Scientist: The target is a thioredoxin family protein from the Bacteroidota/Chlorobiota group: MDVLIIATKDCSHRPILEKKMKEMDVEYTVKYVEDDPETMRKYQIRNSPNLVVNEELVFSPSPDRSLPSDEELKNFINRED

The starting antibody Fv, numbered sequentially along each chain, is: VH: EVQLQESGPSLVKPSQTLSLTCSVTGDSSNVLRWSWIRKFPGNKLEYMGYILIGGGTNYHPSLKSRISITRDTSKNQYYLQLNSVTTEDTATYYCASEPNQVWGAGTTVTVSS VL: DIVLTQSPATLSVTPGDSVSLSCRASQSISDHLHWYQQKSHESPRLLIKYASTRLSGIPSRFSGSGSGTDFTLSINSVETEDFGMYFCQQRKKLPRTFGGGTKLEIK

Folding the sequences together gives this model.
Amino acid sequence: MDVLIIATKDCSHRPILEKKMKEMDVEYTVKYVEDDPETMRKYQIRNSPNLVVNEELVFSPSPDRSLPSDEELKNFINRED
Amino acid sequence: EVQLQESGPSLVKPSQTLSLTCSVTGDSSNVLRWSWIRKFPGNKLEYMGYILIGGGTNYHPSLKSRISITRDTSKNQYYLQLNSVTTEDTATYYCASEPNQVWGAGTTVTVSS
Amino acid sequence: DIVLTQSPATLSVTPGDSVSLSCRASQSISDHLHWYQQKSHESPRLLIKYASTRLSGIPSRFSGSGSGTDFTLSINSVETEDFGMYFCQQRKKLPRTFGGGTKLEIK
């Protein structure tokens, strides 16, 4: 299972998302928008933070939601797909 | 709290398949993954792989061609199958829950003719 | 695979001594390093996760530090129950790998 967080370097919500991944003992990587334009193009990234699981973008923030819920995170991480 | 107990043969012949069972009791409601780890003679630990509660698996690349981790959720049991064993597979085998790792007692398997 | 090198291989101490165990990674793993203890005839027990976060129930004499490639497990005032093997594990990149261990033994 590959978990990728895509964020800006100054994103205030990325540390919160990382803490939740650590609480679930999940291996994950962080790629920064500023450093990786190919990843931004691949997943059509426009905002921060984003979560990619097994090369599928499963979460992007919206004006009403900066982070997924804990239940959503557990579902994203434990998907068979 | 969750409790884990490994079971299976203590002696397996080379070229055979090693099959182990992890039996789980207690409260497993917070478990996200079940994993298998082995400890070789000489205290070397190797993480073999895991199964997600949703059924997806991840295996150590060196074992990928001969390992299978499966489950029977109705029995709350998790299985390790390792094909084509050699004497280099002699180890103590552990199952563990994740996150925050609770380990079973371990079962020692010797591969010898 | 990320290689973890633990040093020293054996550390002989008297109860009451304070000690440090080293783990070095072959590439940066940020703070994604766990420490385990395995006493004789017991299963491994997770002590520290993510370099410095002590699990509930682990005595405060255990502490972890480090980031990147160099990590330390410290034990202040070793007690007789602390003797055994200590392993580091990286959780940054699959496959997960363990260090070779440090044996903490009575002098």

Colleague: All structures and binding outcomes here are computed, and none has been checked by experiment.

Scientist: What does VH E98T do? That CDR-H3 glutamate only grazes target D25.

Colleague: It scores above the start and becomes the baseline. T98 packs against D25 and hydrogen-bonds to it, while VL R96 gains a salt bridge to D25 and VH R33 one to target E27. Removing a negative charge beside an aspartate probably helps.

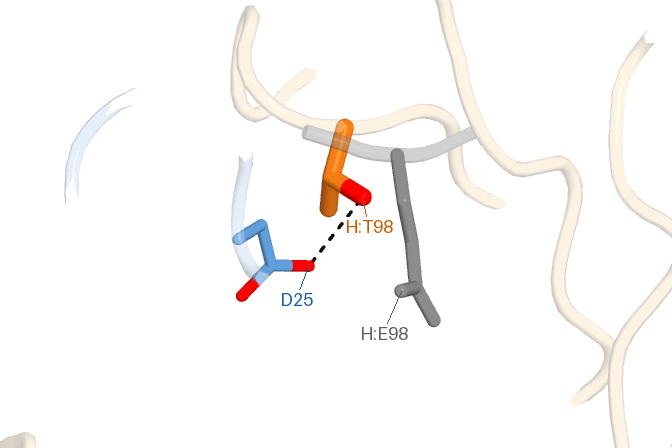
VH E98T beside target D25, with the old side chain gray, the new one orange and target residues blue. In every panel, a dashed line is a polar contact in that particular model; the discussion ignores those that don't recur across predictions.

Scientist: And VH L32N/L52N? L32 in CDR-H1 rests on target M24, and L52 in CDR-H2 brushes target M1, I77 and N78.

Colleague: Predicted binding is stronger, so both edits carry forward. N32 hydrogen-bonds to the M24 backbone, and N52 packs on N78 and bonds to the backbone of target R79. Amides can satisfy exposed backbone groups as leucines cannot, though either edit could account for the gain.

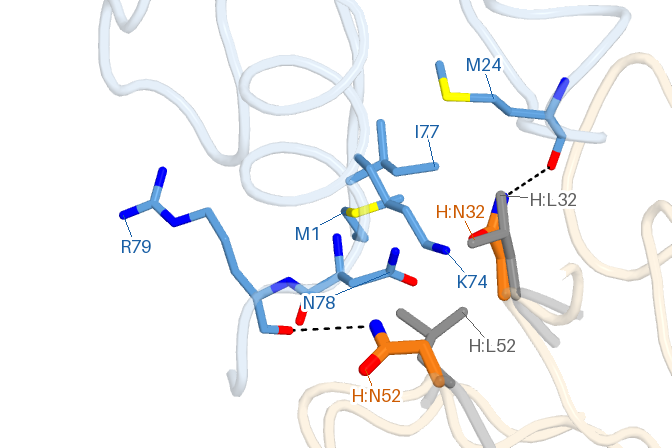
VH L32N/L52N near target M24, N78 and R79.

Scientist: What about VH R33K/T98S? R33 bonds to the target's D25 backbone and pairs with E27, while T98 bonds to and packs on D25.

Colleague: The variant ranks lower, and the baseline stays. The new residues keep those contacts, but VH S29 and N52 lose their bonds to target K74 and R79. The local contacts don't explain the drop.

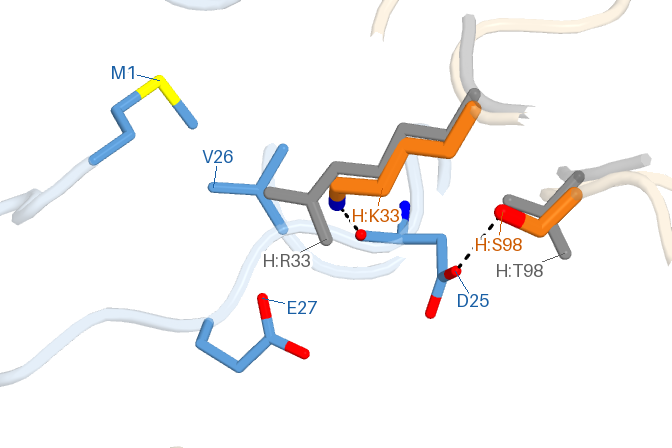
VH R33K/T98S near target D25 and E27.

Scientist: Take VH Y50S/G54N. Y50 skims target M1, and G54 forms a backbone-to-backbone hydrogen bond with target N78.

Colleague: That scores far below the baseline, with no reliable bound structure. The CDR-H2 turn may need glycine's flexibility, or Y50 may support the loop.

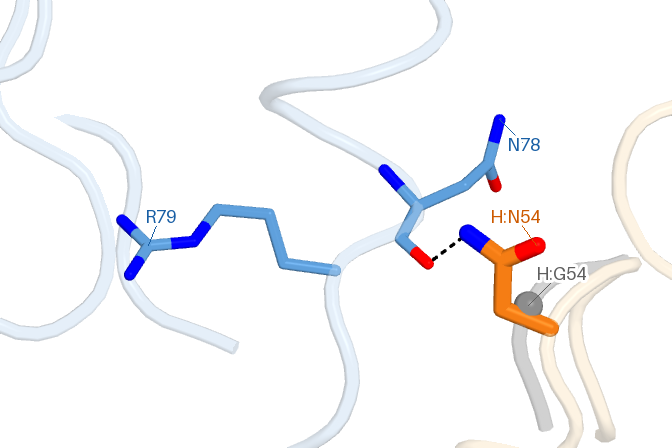
VH G54N near target N78 and R79.

Scientist: How does VH P99A fare? The CDR-H3 proline lies against target E23 and M24.

Colleague: It is predicted to be severely damaging, and the binding mode becomes uncertain. The ring probably both supplies packing surface and holds this short loop in shape.

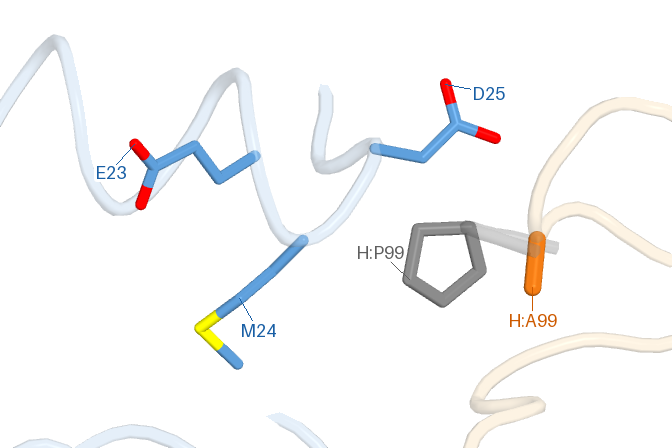
VH P99A near target E23, M24 and D25.

Scientist: And VL R96M? This CDR-L3 arginine forms salt bridges with target D25 and E27 and bonds to the D25 backbone.

Colleague: It is inferior by the score. M96 merely packs on E27. VL H34, Y50 and R91 gain hydrogen bonds to D25, while VH R33 and T98 lose theirs. That rearrangement apparently cannot replace a positive charge between the acids.

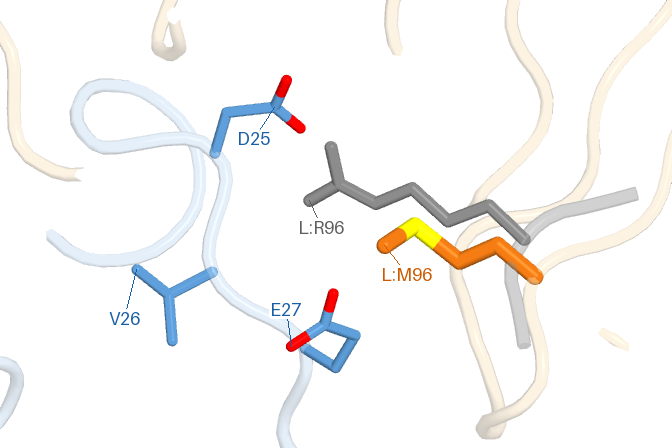
VL R96M near target D25 and E27.

Scientist: What of VH G55Y/VL R96Y? G55 in CDR-H2 hardly reaches target E80, and R96 holds D25 and E27.

Colleague: Predicted binding is much weaker, with no dependable placement. Losing the arginine's charge probably contributes, and either ring might crowd its surroundings.

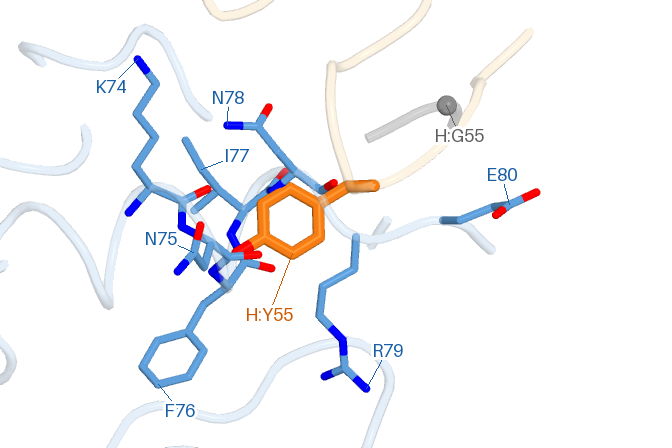
VH G55Y laid onto the baseline's pose, near target N78, R79 and E80.

Scientist: Consider VH I53S/Q101D. I53 in CDR-H2 packs against target N78, and Q101 in CDR-H3 has no lasting target contact.

Colleague: This ranks higher and becomes the baseline. S53 hydrogen-bonds to N78, although VH R33 loses its bond to the D25 backbone. A hydroxyl plausibly suits the target's amide better than a hydrocarbon does. D101 makes no lasting contact either, but could help indirectly.

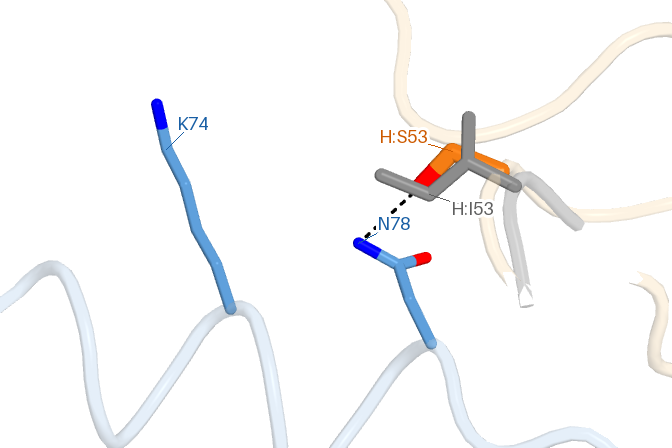
VH I53S near target K74 and N78.

Scientist: What happens with VL L94G? That CDR-L3 leucine leans on target E27.

Colleague: It is predicted to be tolerated, scoring about level, so the baseline keeps leucine. Glycine scarcely touches E27, suggesting that this packing adds little.

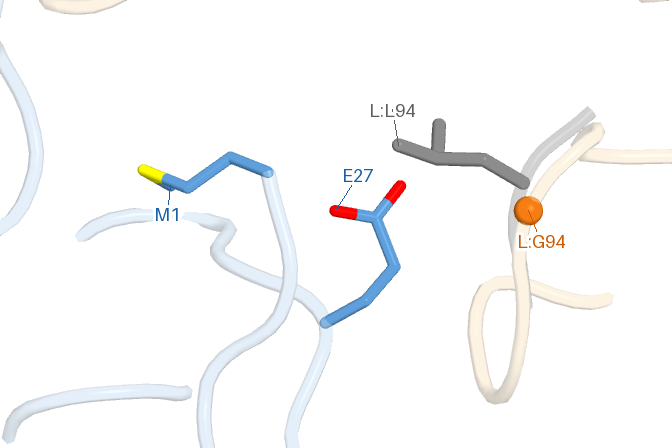
VL L94G near target M1 and E27.

Scientist: And VH R33D/VL R96N? Both arginines pair with target E27, and R96 also binds D25.

Colleague: The variant ranks far lower, and no trustworthy complex emerges. It removes positive charges and adds a negative one facing an acidic loop, so repulsion probably replaces attraction.

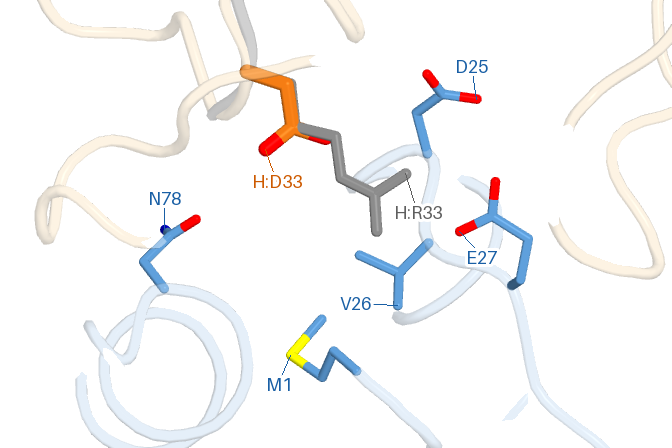
VH R33D laid onto the baseline's pose, near target D25 and E27.

Scientist: How about VH S53H/VL L94N? S53 hydrogen-bonds to target N78, and L94 rests on target E27.

Colleague: It scores below the baseline. H53 packs on N78 and bonds to it through its own backbone, and N94 still packs on E27. VH R33 regains its D25 bond, but VH N52 loses its R79 bond. Histidine's bulk may unsettle CDR-H2, though the edits aren't separated.

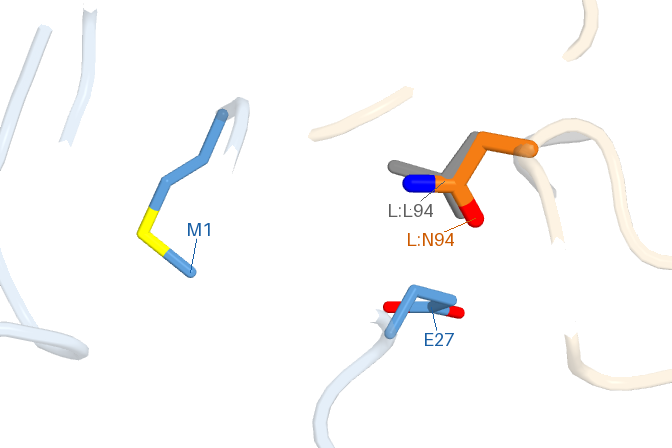
VL L94N near target M1 and E27.

Scientist: What about VL Y50H/L94R? Y50 in CDR-L2 packs on target K22 and bonds to its backbone, while L94 touches E27.

Colleague: Predicted binding is far weaker, and the orientation is uncertain. Histidine may be too short to reproduce tyrosine's bond, or R94 may crowd the arginines already around E27.

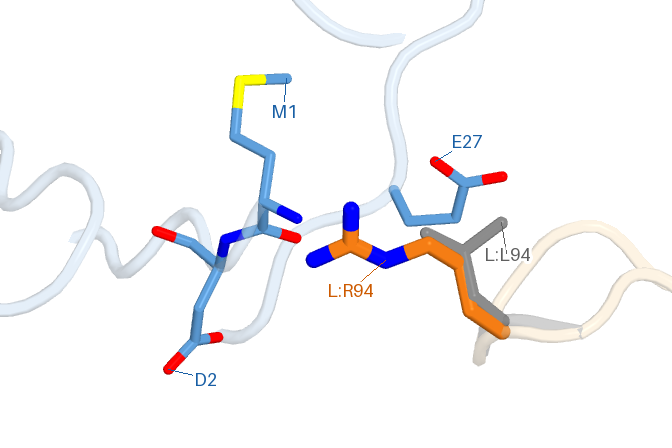
VL L94R laid onto the baseline's pose, near target M1, D2 and E27.

Scientist: Take VH N52D/N58Q. N52 packs on target N78 and bonds to the R79 backbone, while N58 in CDR-H2 grazes target M1.

Colleague: That is inferior by the score. Q58 still just grazes M1. D52 keeps the packing but loses the R79 bond, and VH G54 loses its bond to N78. Aspartate lacks asparagine's side-chain hydrogen-bond donor, which may be the cause.

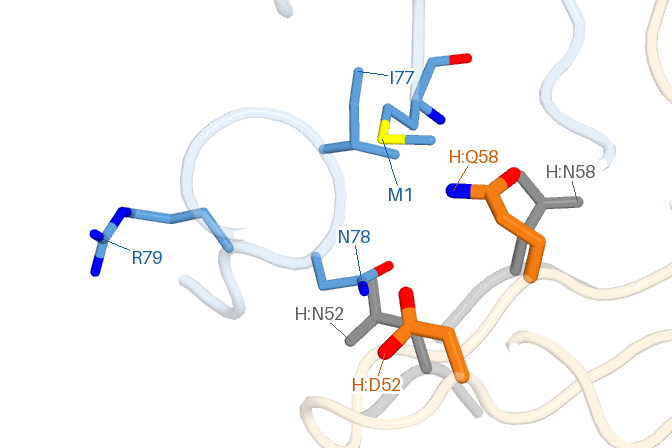
VH N52D/N58Q near target M1, N78 and R79.

Scientist: And VL Y50R by itself, replacing the tyrosine that packs on and bonds to target K22?

Colleague: It is predicted to be very damaging, leaving no credible bound arrangement. Tyrosine's ring and hydroxyl seem to fit this spot closely, and arginine also brings a positive charge next to a lysine.

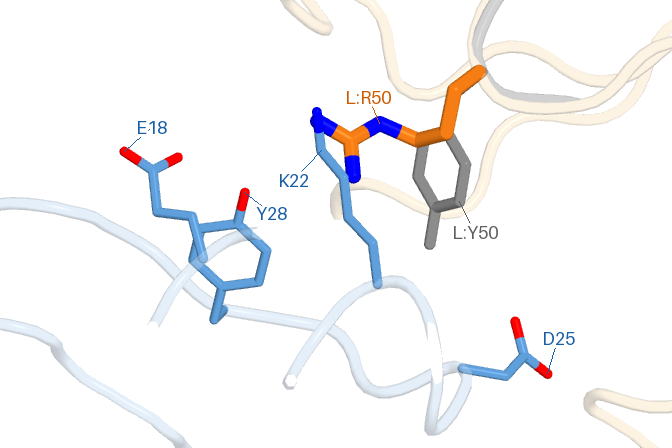
VL Y50R laid onto the baseline's pose, near target K22, D25 and Y28.

Scientist: What does VH N32Y/R33I do? N32 now bonds to target N78 as well as the M24 backbone, and R33 pairs with target E27.

Colleague: It scores far below the baseline, with no well-defined complex. Tyrosine may be too large between M24 and N78, and isoleucine cannot form the salt bridge. Either could be responsible.

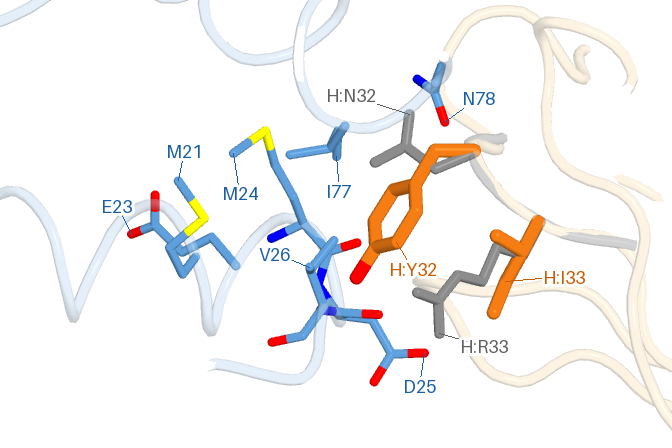
VH N32Y/R33I laid onto the baseline's pose, near target M24, D25 and N78.

Scientist: And VL D31S/Y50W? D31 in CDR-L1 forms a salt bridge with target K22, the lysine that Y50 also holds.

Colleague: This ranks much lower, and the binder cannot be placed reliably. Serine lacks the charge, while tryptophan is bulkier and has no hydroxyl, so the hold on K22 probably suffers from both sides.

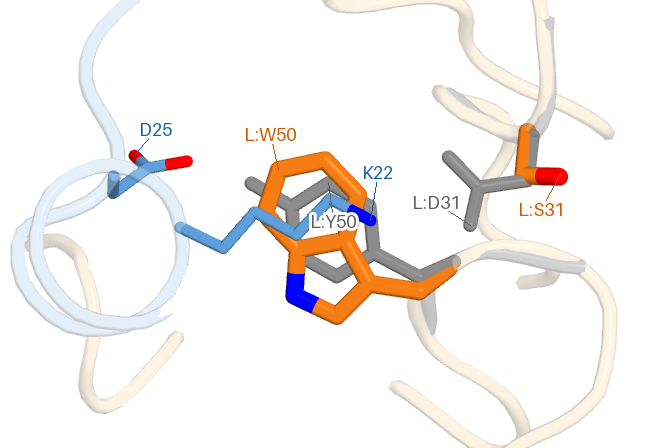
VL D31S/Y50W laid onto the baseline's pose, near target K22 and D25.

Scientist: Which design is best overall?

Colleague: The one carrying VH L32N/L52N/I53S/E98T/Q101D, with VL unchanged. It ranks far higher than the start, and its interface is predicted with confidence: VH: EVQLQESGPSLVKPSQTLSLTCSVTGDSSNVNRWSWIRKFPGNKLEYMGYINSGGGTNYHPSLKSRISITRDTSKNQYYLQLNSVTTEDTATYYCASTPNDVWGAGTTVTVSS VL: DIVLTQSPATLSVTPGDSVSLSCRASQSISDHLHWYQQKSHESPRLLIKYASTRLSGIPSRFSGSGSGTDFTLSINSVETEDFGMYFCQQRKKLPRTFGGGTKLEIK

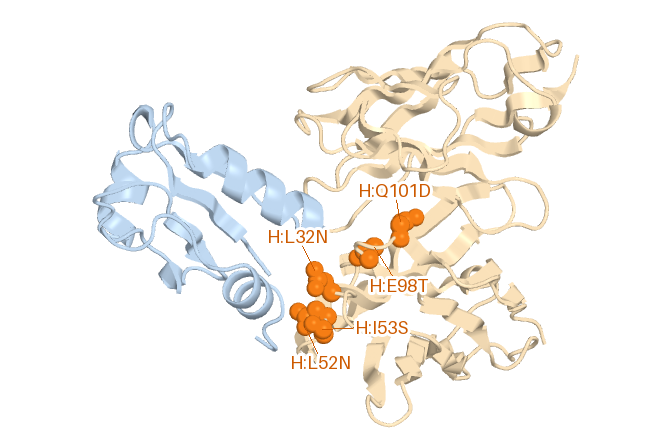
The final complex, target pale blue and binder pale orange, with side chains that differ from the start as orange spheres.

Scientist: So what does this target want from a binder?

Colleague: The predictions favor positive charge around its D25 and E27 loop, supplied by VH R33 and VL R91 and R96, with a neutral hydrogen-bonding threonine at VH 98. Near target M24, N78 and R79, they favor compact polar residues, namely VH N32, N52 and S53, alongside the backbone of G54. VH P99 packs on M24, while target K22 is met by the acidic VL D31 and aromatic VL Y50. The leucine at VL 94 appears dispensable.

They disfavor acids facing D25 or E27, removing the charge at VL 96, and replacing VH P99 or VL Y50. Bulkier residues at VH 32 and 53 to 55 also look risky, though that evidence comes only from paired edits.